Designing a nanobody against ribosomal protein L7Ae

The surface covered by this nanobody lay along an exposed beta strand of ribosomal protein L7Ae from Eubacteriales and spread onto neighboring loops and helices. It offered backbone groups for hydrogen bonding amid a mixture of charged, polar and nonpolar side chains. All structures and effects on binding described here came from computation, not from experiment.

Target sequence: MNDSVLNLLGLCRRAGRLSLGHDACKQAINSGKAKLCIICSDASERLSDEISGLAKAHNKTVYDVKYTMLDIKQALSFKAAVFTVDDEGFAKSLIAKLNENQSGEERIL

Starting nanobody: QVQLQESGGGLVQAGGSLRLSCTTSGFRTRIYYVSWFRQAPGEEREFVGAIDGQGGDTYYADSVKGRFTISRDNAKNTFYLQMNSLKTEDTAVYYCAARQLYQDGDFRPEYYAYWGQGTQVTVSS

Structure prediction before any mutation:
Amino acid sequence: MNDSVLNLLGLCRRAGRLSLGHDACKQAINSGKAKLCIICSDASERLSDEISGLAKAHNKTVYDVKYTMLDIKQALSFKAAVFTVDDEGFAKSLIAKLNENQSGEERIL
Amino acid sequence: QVQLQESGGGLVQAGGSLRLSCTTSGFRTRIYYVSWFRQAPGEEREFVGAIDGQGGDTYYADSVKGRFTISRDNAKNTFYLQMNSLKTEDTAVYYCAARQLYQDGDFRPEYYAYWGQGTQVTVSS
């Protein structure tokens, strides 16, 4: 089963449009190149609070995803609890796919 | 399994007040907004207001500003919509919704993954 979100993240990485891990993520947010901040489901509370707070302060979009660091490692060959997508087109596509693929709960209504 | 359940709907006279509750459970990730929407027959779903799931900042549609207040309890599993000075045009099914996406100033229904079943509010003249 292909995961369309993870496949697109793989494409983003090959295009050089991801900033992976805590320090790179903060740098991308602070520099303005981050367009979407992703926080994995198993990120520590401290890390999640720090990154979401920084992203909000810079008016950056944040998505707390159901993927774990292991899911990210398997898809991107890099273990990261937080990362940014540094391209607006990729970010928009990822948000749309994430909204379609959220949680185990089926579509309501 | 994530669930949202609205309660507190009913019939009320114009000028009256009503408080809706939204009980939430089963969230595994941070929720950035819990929001209220409403839908009258034959109309599209309309944003009513939102509360930041962490900090409590609130946002309201112009049509309800000053009349409706969103709040939550300290346990963070129940959210309220206090509706005062109700008008007949407030008649609708009210929905509680939640989302994992933070995007400031944009409360489109498409951004909400989680929805309750709705509770009817009817305001009589």

Residues are numbered sequentially along each chain, not by an antibody scheme. The nanobody met the target through its CDR1 and CDR3 loops. Each mutant was made from, and compared with, the best design so far, called the template.

1. The first mutant had threonine in place of Gln100, a CDR3 residue that lay against target Tyr63 and shared a backbone-to-backbone hydrogen bond with Asp64. It ranked higher and became the template. Thr100 gave up Tyr63 but kept the backbone pairing, rested against Asp64 and made a further hydrogen bond to its backbone. A short side chain with a hydroxyl probably suited this close approach to the strand.

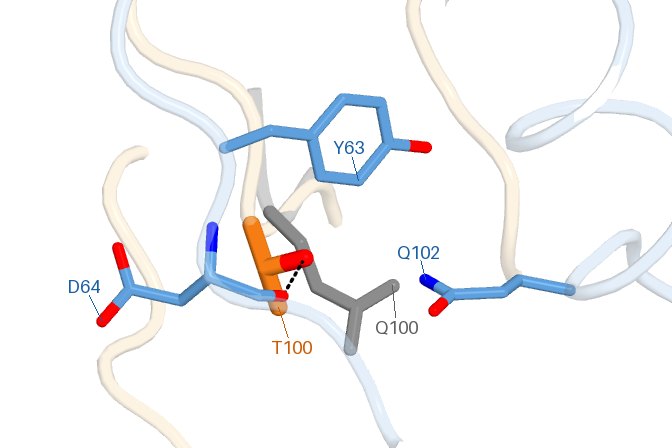
Threonine in place of Gln100 near target Tyr63, Asp64 and Gln102, with the old side chain gray, the new one orange and target residues blue. Dashes in these pictures mark polar contacts in a single prediction; only those that persist from model to model count as bonds in the text.

2. Two CDR3 mutations came together: aspartate in place of Glu110, whose backbone hydrogen-bonded to target Asn99, and asparagine in place of Tyr114, which touched and hydrogen-bonded to target Gln102. The pair was computed to be highly unfavorable. No reliable binding pose emerged, so the loss could not be traced to either shortened side chain.

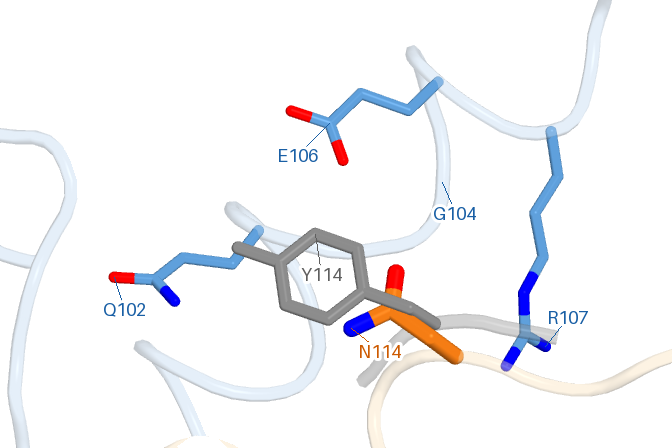
Asparagine in place of Tyr114, with target Gln102, Gly104, Glu106 and Arg107.

3. Valine was put in place of Leu101, which nestled among target Thr61, Tyr63 and Ile95. This mutant ranked far lower and could not be placed on the target with confidence. Valine is also nonpolar, but it is shorter and branches nearer the backbone, so it may have failed to reach into this patch between strand and helix.

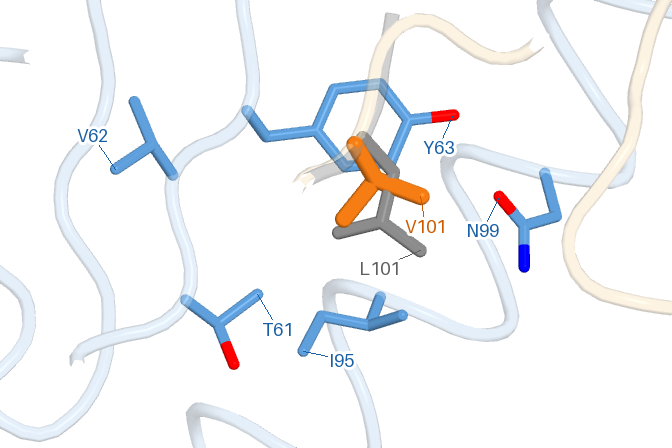
Valine in place of Leu101, with target Thr61, Tyr63 and Ile95.

4. Asparagine in place of Tyr114 was next tried alone, removing the ring that met target Gln102. The modelled interface deteriorated. Asn114 hydrogen-bonded to the backbone of target Gly104, and the backbone of binder Ala113 bonded to target Ser103, but these apparently did not make up for the tyrosine. The larger loss in mutant 2 suggested that Asp110 had added harm there.

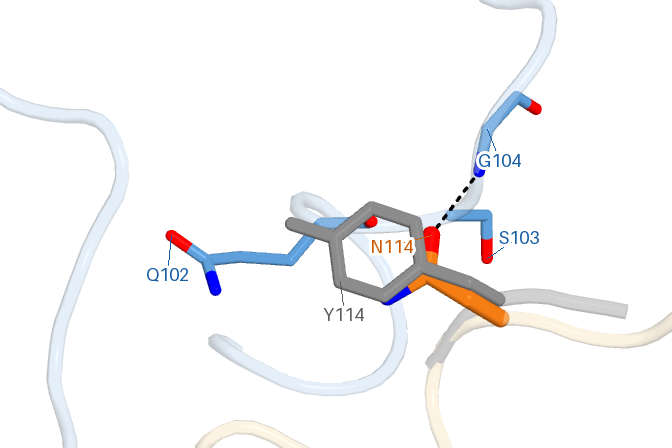
Asparagine in place of Tyr114, with target Gln102, Ser103 and Gly104.

5. This mutant carried leucine in place of Ala113, a small CDR3 residue that sat against target Gln102. It was expected to be a much weaker binder. Its pose was too uncertain to interpret, though leucine may have been too bulky for the space beside the target helix.

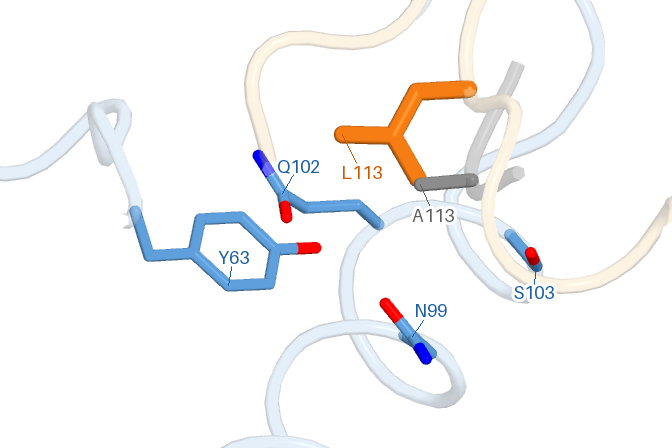
Leucine in place of Ala113, with target Tyr63, Asn99, Gln102 and Ser103.

6. Glycine in place of Ala113 removed the methyl group at the same contact with target Gln102. The mutant ranked lower. Gly113 only grazed target Asn99 and Ser103, and it may also have loosened the loop. Taken with the leucine result, this suggested a site sized for a small side chain.

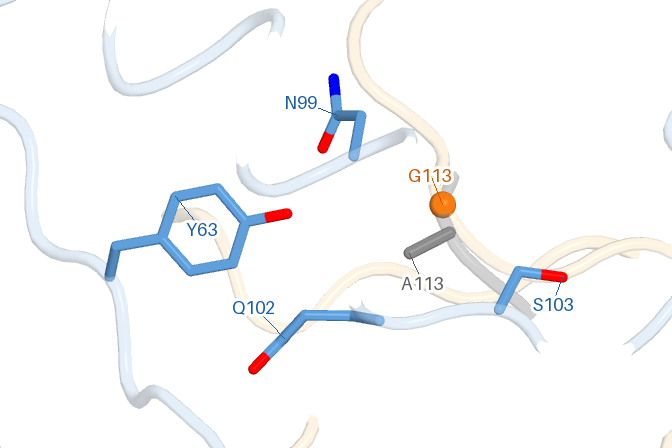
Glycine in place of Ala113, with target Tyr63, Asn99, Gln102 and Ser103.

7. In CDR1, aspartate was introduced in place of Tyr32, which lay against target Lys56, Val62 and Asp64 and hydrogen-bonded to the last. The mutation was computed to be strongly unfavorable, and no dependable pose was found. Likely causes were the loss of the ring's packing and the arrival of a negative charge near target Asp64.

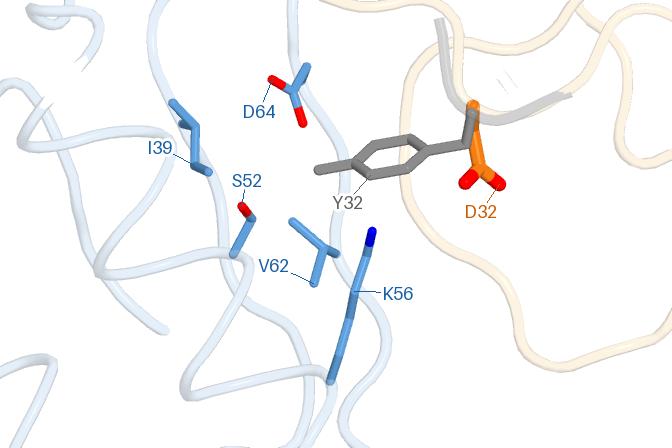
Aspartate in place of Tyr32, laid onto the template's pose, with target Lys56, Val62 and Asp64.

8. Phenylalanine in place of Tyr111 took the hydroxyl from a CDR3 residue that only brushed target Asn99. The ranking was essentially unchanged, and the template was retained. Phe111 made the same faint contact, while binder Tyr32 gained one with target Ser52. The hydroxyl seemed to contribute little.

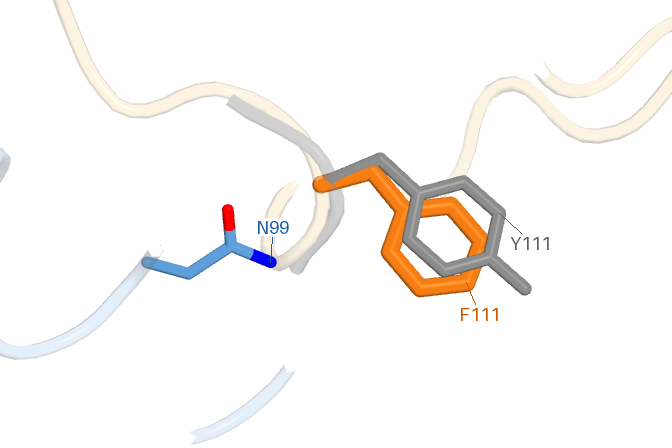
Phenylalanine in place of Tyr111, with target Asn99.

9. The next mutant had tryptophan in place of Arg28, a CDR1 residue that scarcely reached target Ser41. The modelled interface improved greatly, and this became the template. Trp28 lay against target Ser41, Val65 and Lys66 and hydrogen-bonded to the Val65 backbone. Binder Thr29 traded its contact with target Ser41 for a hydrogen bond to Asp64, binder Arg30 met target Ser48, and binder Tyr32 left target Lys56. The broad indole probably covered loop surface that arginine had left unused.

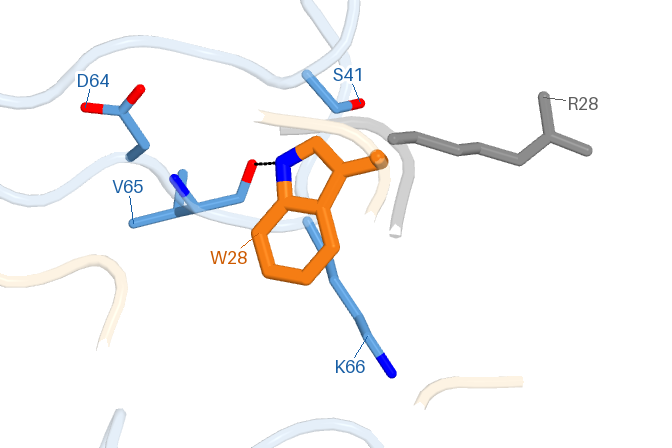
Tryptophan in place of Arg28, with target Ser41, Asp64, Val65 and Lys66.

10. Tyrosine in place of Trp28 was combined with arginine in place of Glu110. The tryptophan had covered target Ser41, Val65 and Lys66, and the glutamate's backbone had bonded to target Asn99. A weaker binder was expected. Tyr28 kept Ser41 and Lys66 but lost both packing and hydrogen bond at Val65, Arg110 hardly met Asn99, and binder Arg30 lost a hydrogen bond to target Ser48. Either mutation could have been responsible.

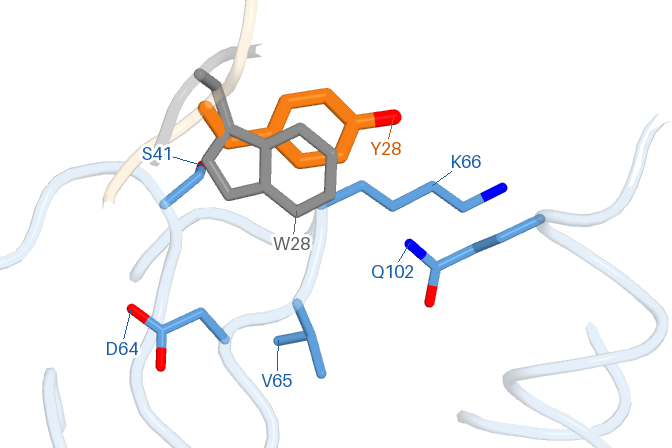
Tyrosine in place of Trp28, with target Ser41, Val65 and Lys66.

11. Glutamine in place of Thr100 restored the starting residue where threonine had pressed against target Asp64 and bonded to its backbone. This mutant ranked far lower. The backbone pairing survived, but the additional hydrogen bond did not. Despite some new packing in CDR1, binder Thr29 lost its hydrogen bond to target Asp64, and binder Arg30 lost its salt bridge to Asp64 and its bond to Ser48. Threonine thus seemed to help seat both loops.

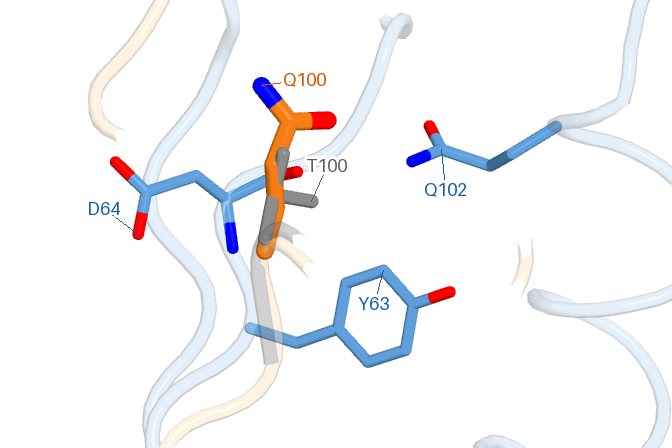
Glutamine in place of Thr100, with target Tyr63, Asp64 and Gln102.

12. Tryptophan was tried in place of Gln103, a CDR3 residue in marginal contact with target Thr61. The mutation was computed to be unfavorable. Trp103 did settle against Thr61, and nothing was lost elsewhere, so the contacts did not explain the result.

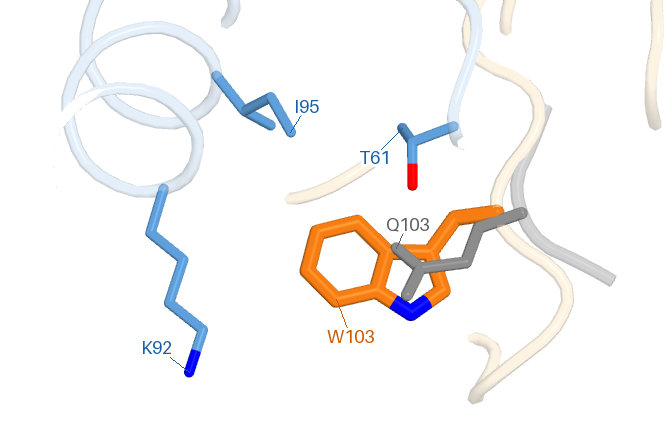
Tryptophan in place of Gln103, with target Thr61, Lys92 and Ile95.

13. This mutant carried tyrosine in place of Arg30 and histidine in place of Tyr32. The arginine had formed salt bridges with target Asp49 and Asp64 and a hydrogen bond with Ser48, while Tyr32 had touched target Val62 and bonded to Asp64. The modelled interface deteriorated sharply, leaving no trustworthy pose. Removing a positive charge from between the aspartates was a plausible cause, but the mutations were not tested separately.

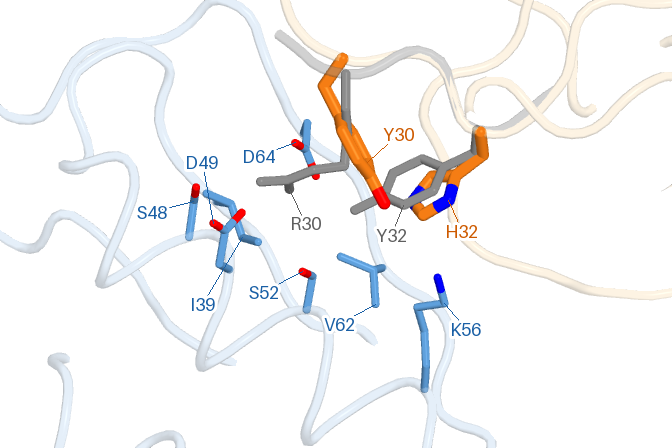
Tyrosine in place of Arg30 and histidine in place of Tyr32, laid onto the template's pose, with target Ser48, Asp49, Val62 and Asp64.

14. Tryptophan in place of Tyr102 came with leucine in place of Tyr111. Tyr102 had rested on target Lys56 and Val62 and paired with the Val62 backbone, while Tyr111 had skimmed target Asn99. The mutant ranked higher, and both mutations entered the template. Trp102 kept the old contacts and extended to target Asn59 and Lys60, whereas Leu111 only brushed target Ile95 and Asn99. Binder Tyr32 regained target Lys56, and binder Tyr114 met target Ser103. The larger ring may have helped, though its effect was not separated from that of Leu111.

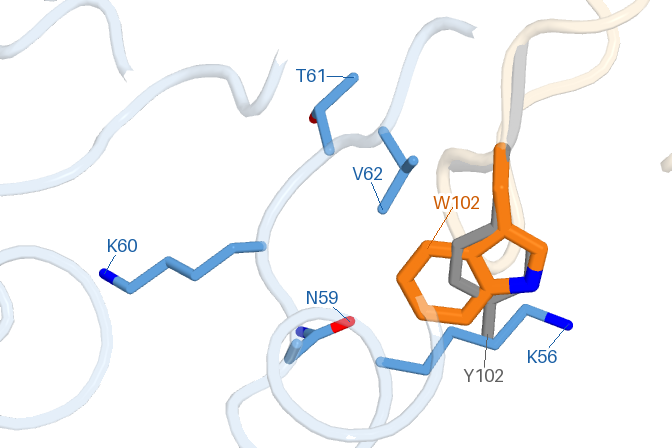
Tryptophan in place of Tyr102, with target Lys56, Asn59, Lys60 and Val62.

15. Serine was put in place of Trp28, which spanned target Ser41, Val65 and Lys66. The result was expected to be a weaker binder. Ser28 kept only a slight contact with Ser41, and binder Thr29 and Arg30, though gaining some packing, lost their hydrogen bonds to target Asp64 and Ser48, respectively. Like arginine and tyrosine, serine apparently could not reproduce the indole's fit at Val65.

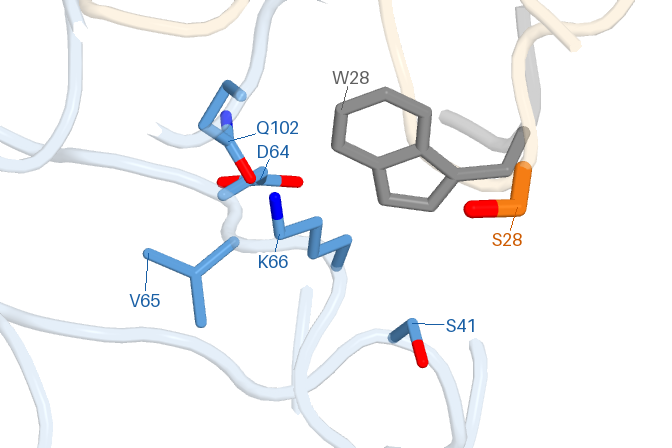
Serine in place of Trp28, with target Ser41, Asp64, Val65 and Lys66.

16. Leucine in place of Trp102 changed the residue lying across target Lys56, Asn59, Lys60 and Val62. The mutant ranked lower. Leu102 held on to Lys56 and Val62, including the backbone pairing, but no longer reached Asn59 or Lys60, and binder Tyr32 lost target Lys56. This suggested that the breadth of the ring mattered here.

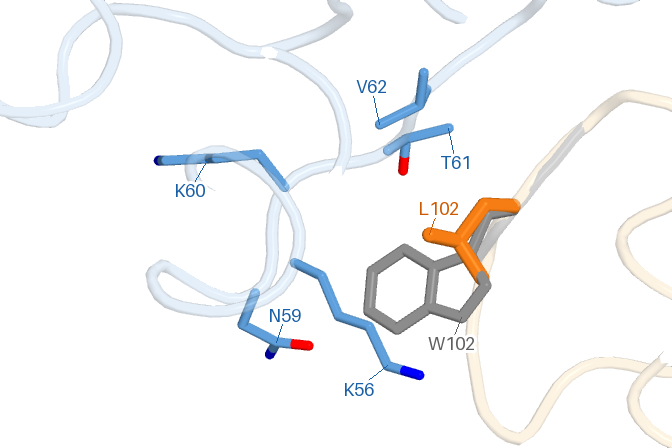
Leucine in place of Trp102, with target Lys56, Asn59, Lys60 and Val62.

17. Asparagine was introduced in place of Tyr112, a CDR3 residue at the fringe of target Asn99. The mutation was computed to be roughly neutral and was not carried forward. Asn112 made no persistent contact with the target, consistent with a position that contributed little to the interface.

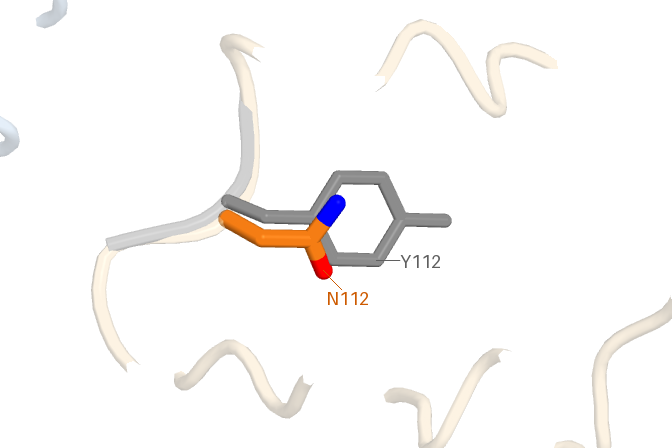
Asparagine in place of Tyr112, with no target residue close enough to be drawn.

18. Serine in place of Gln103 shortened the side chain that lightly touched target Thr61. The mutant ranked about level with the template, which was retained. Ser103 sat against Thr61, but as with tryptophan at this position, closer contact brought no predicted benefit.

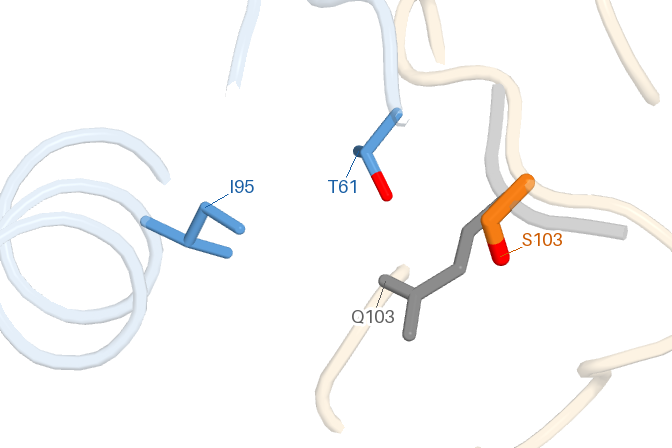
Serine in place of Gln103, with target Thr61 and Ile95.

The best design overall was mutant 14, which differed from the start by Trp28, Thr100, Trp102 and Leu111. It ranked far higher than the starting nanobody, and its interface was predicted with confidence.

Final nanobody: QVQLQESGGGLVQAGGSLRLSCTTSGFWTRIYYVSWFRQAPGEEREFVGAIDGQGGDTYYADSVKGRFTISRDNAKNTFYLQMNSLKTEDTAVYYCAARTLWQDGDFRPELYAYWGQGTQVTVSS

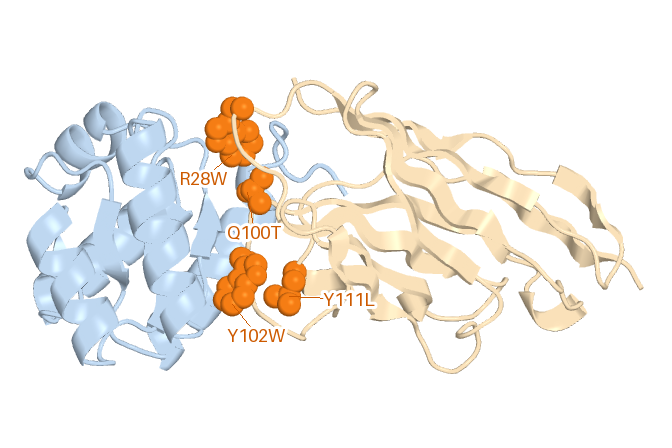
The whole final complex, with the target pale blue, the binder pale orange and the side chains that differ from the start as orange spheres.

The predictions favored a binder whose CDR3 backbone paired with the target strand at Val62 and Asp64. Along that stretch of the binder, they preferred a short, hydrogen-bonding threonine at 100, a leucine at 101 reaching target Tyr63 and Ile95, and a broad aromatic residue at 102. In CDR1, they favored tryptophan at 28 against target Val65 and Lys66 and tyrosine at 32 over the strand, and the best design kept arginine at 30 between target Asp49 and Asp64. Beside the helix bearing target Asn99 and Gln102, alanine at 113 and tyrosine at 114 fared best, while binder positions 111 and 112 tolerated the changes tried.

The predictions argued against smaller side chains at binder positions 28, 101, 102 and 114, glutamine at 100, an acid at 32, added bulk at 103, and either leucine or glycine at 113. Replacing binder Arg30 or Glu110 also looked risky, although each was changed only alongside another mutation.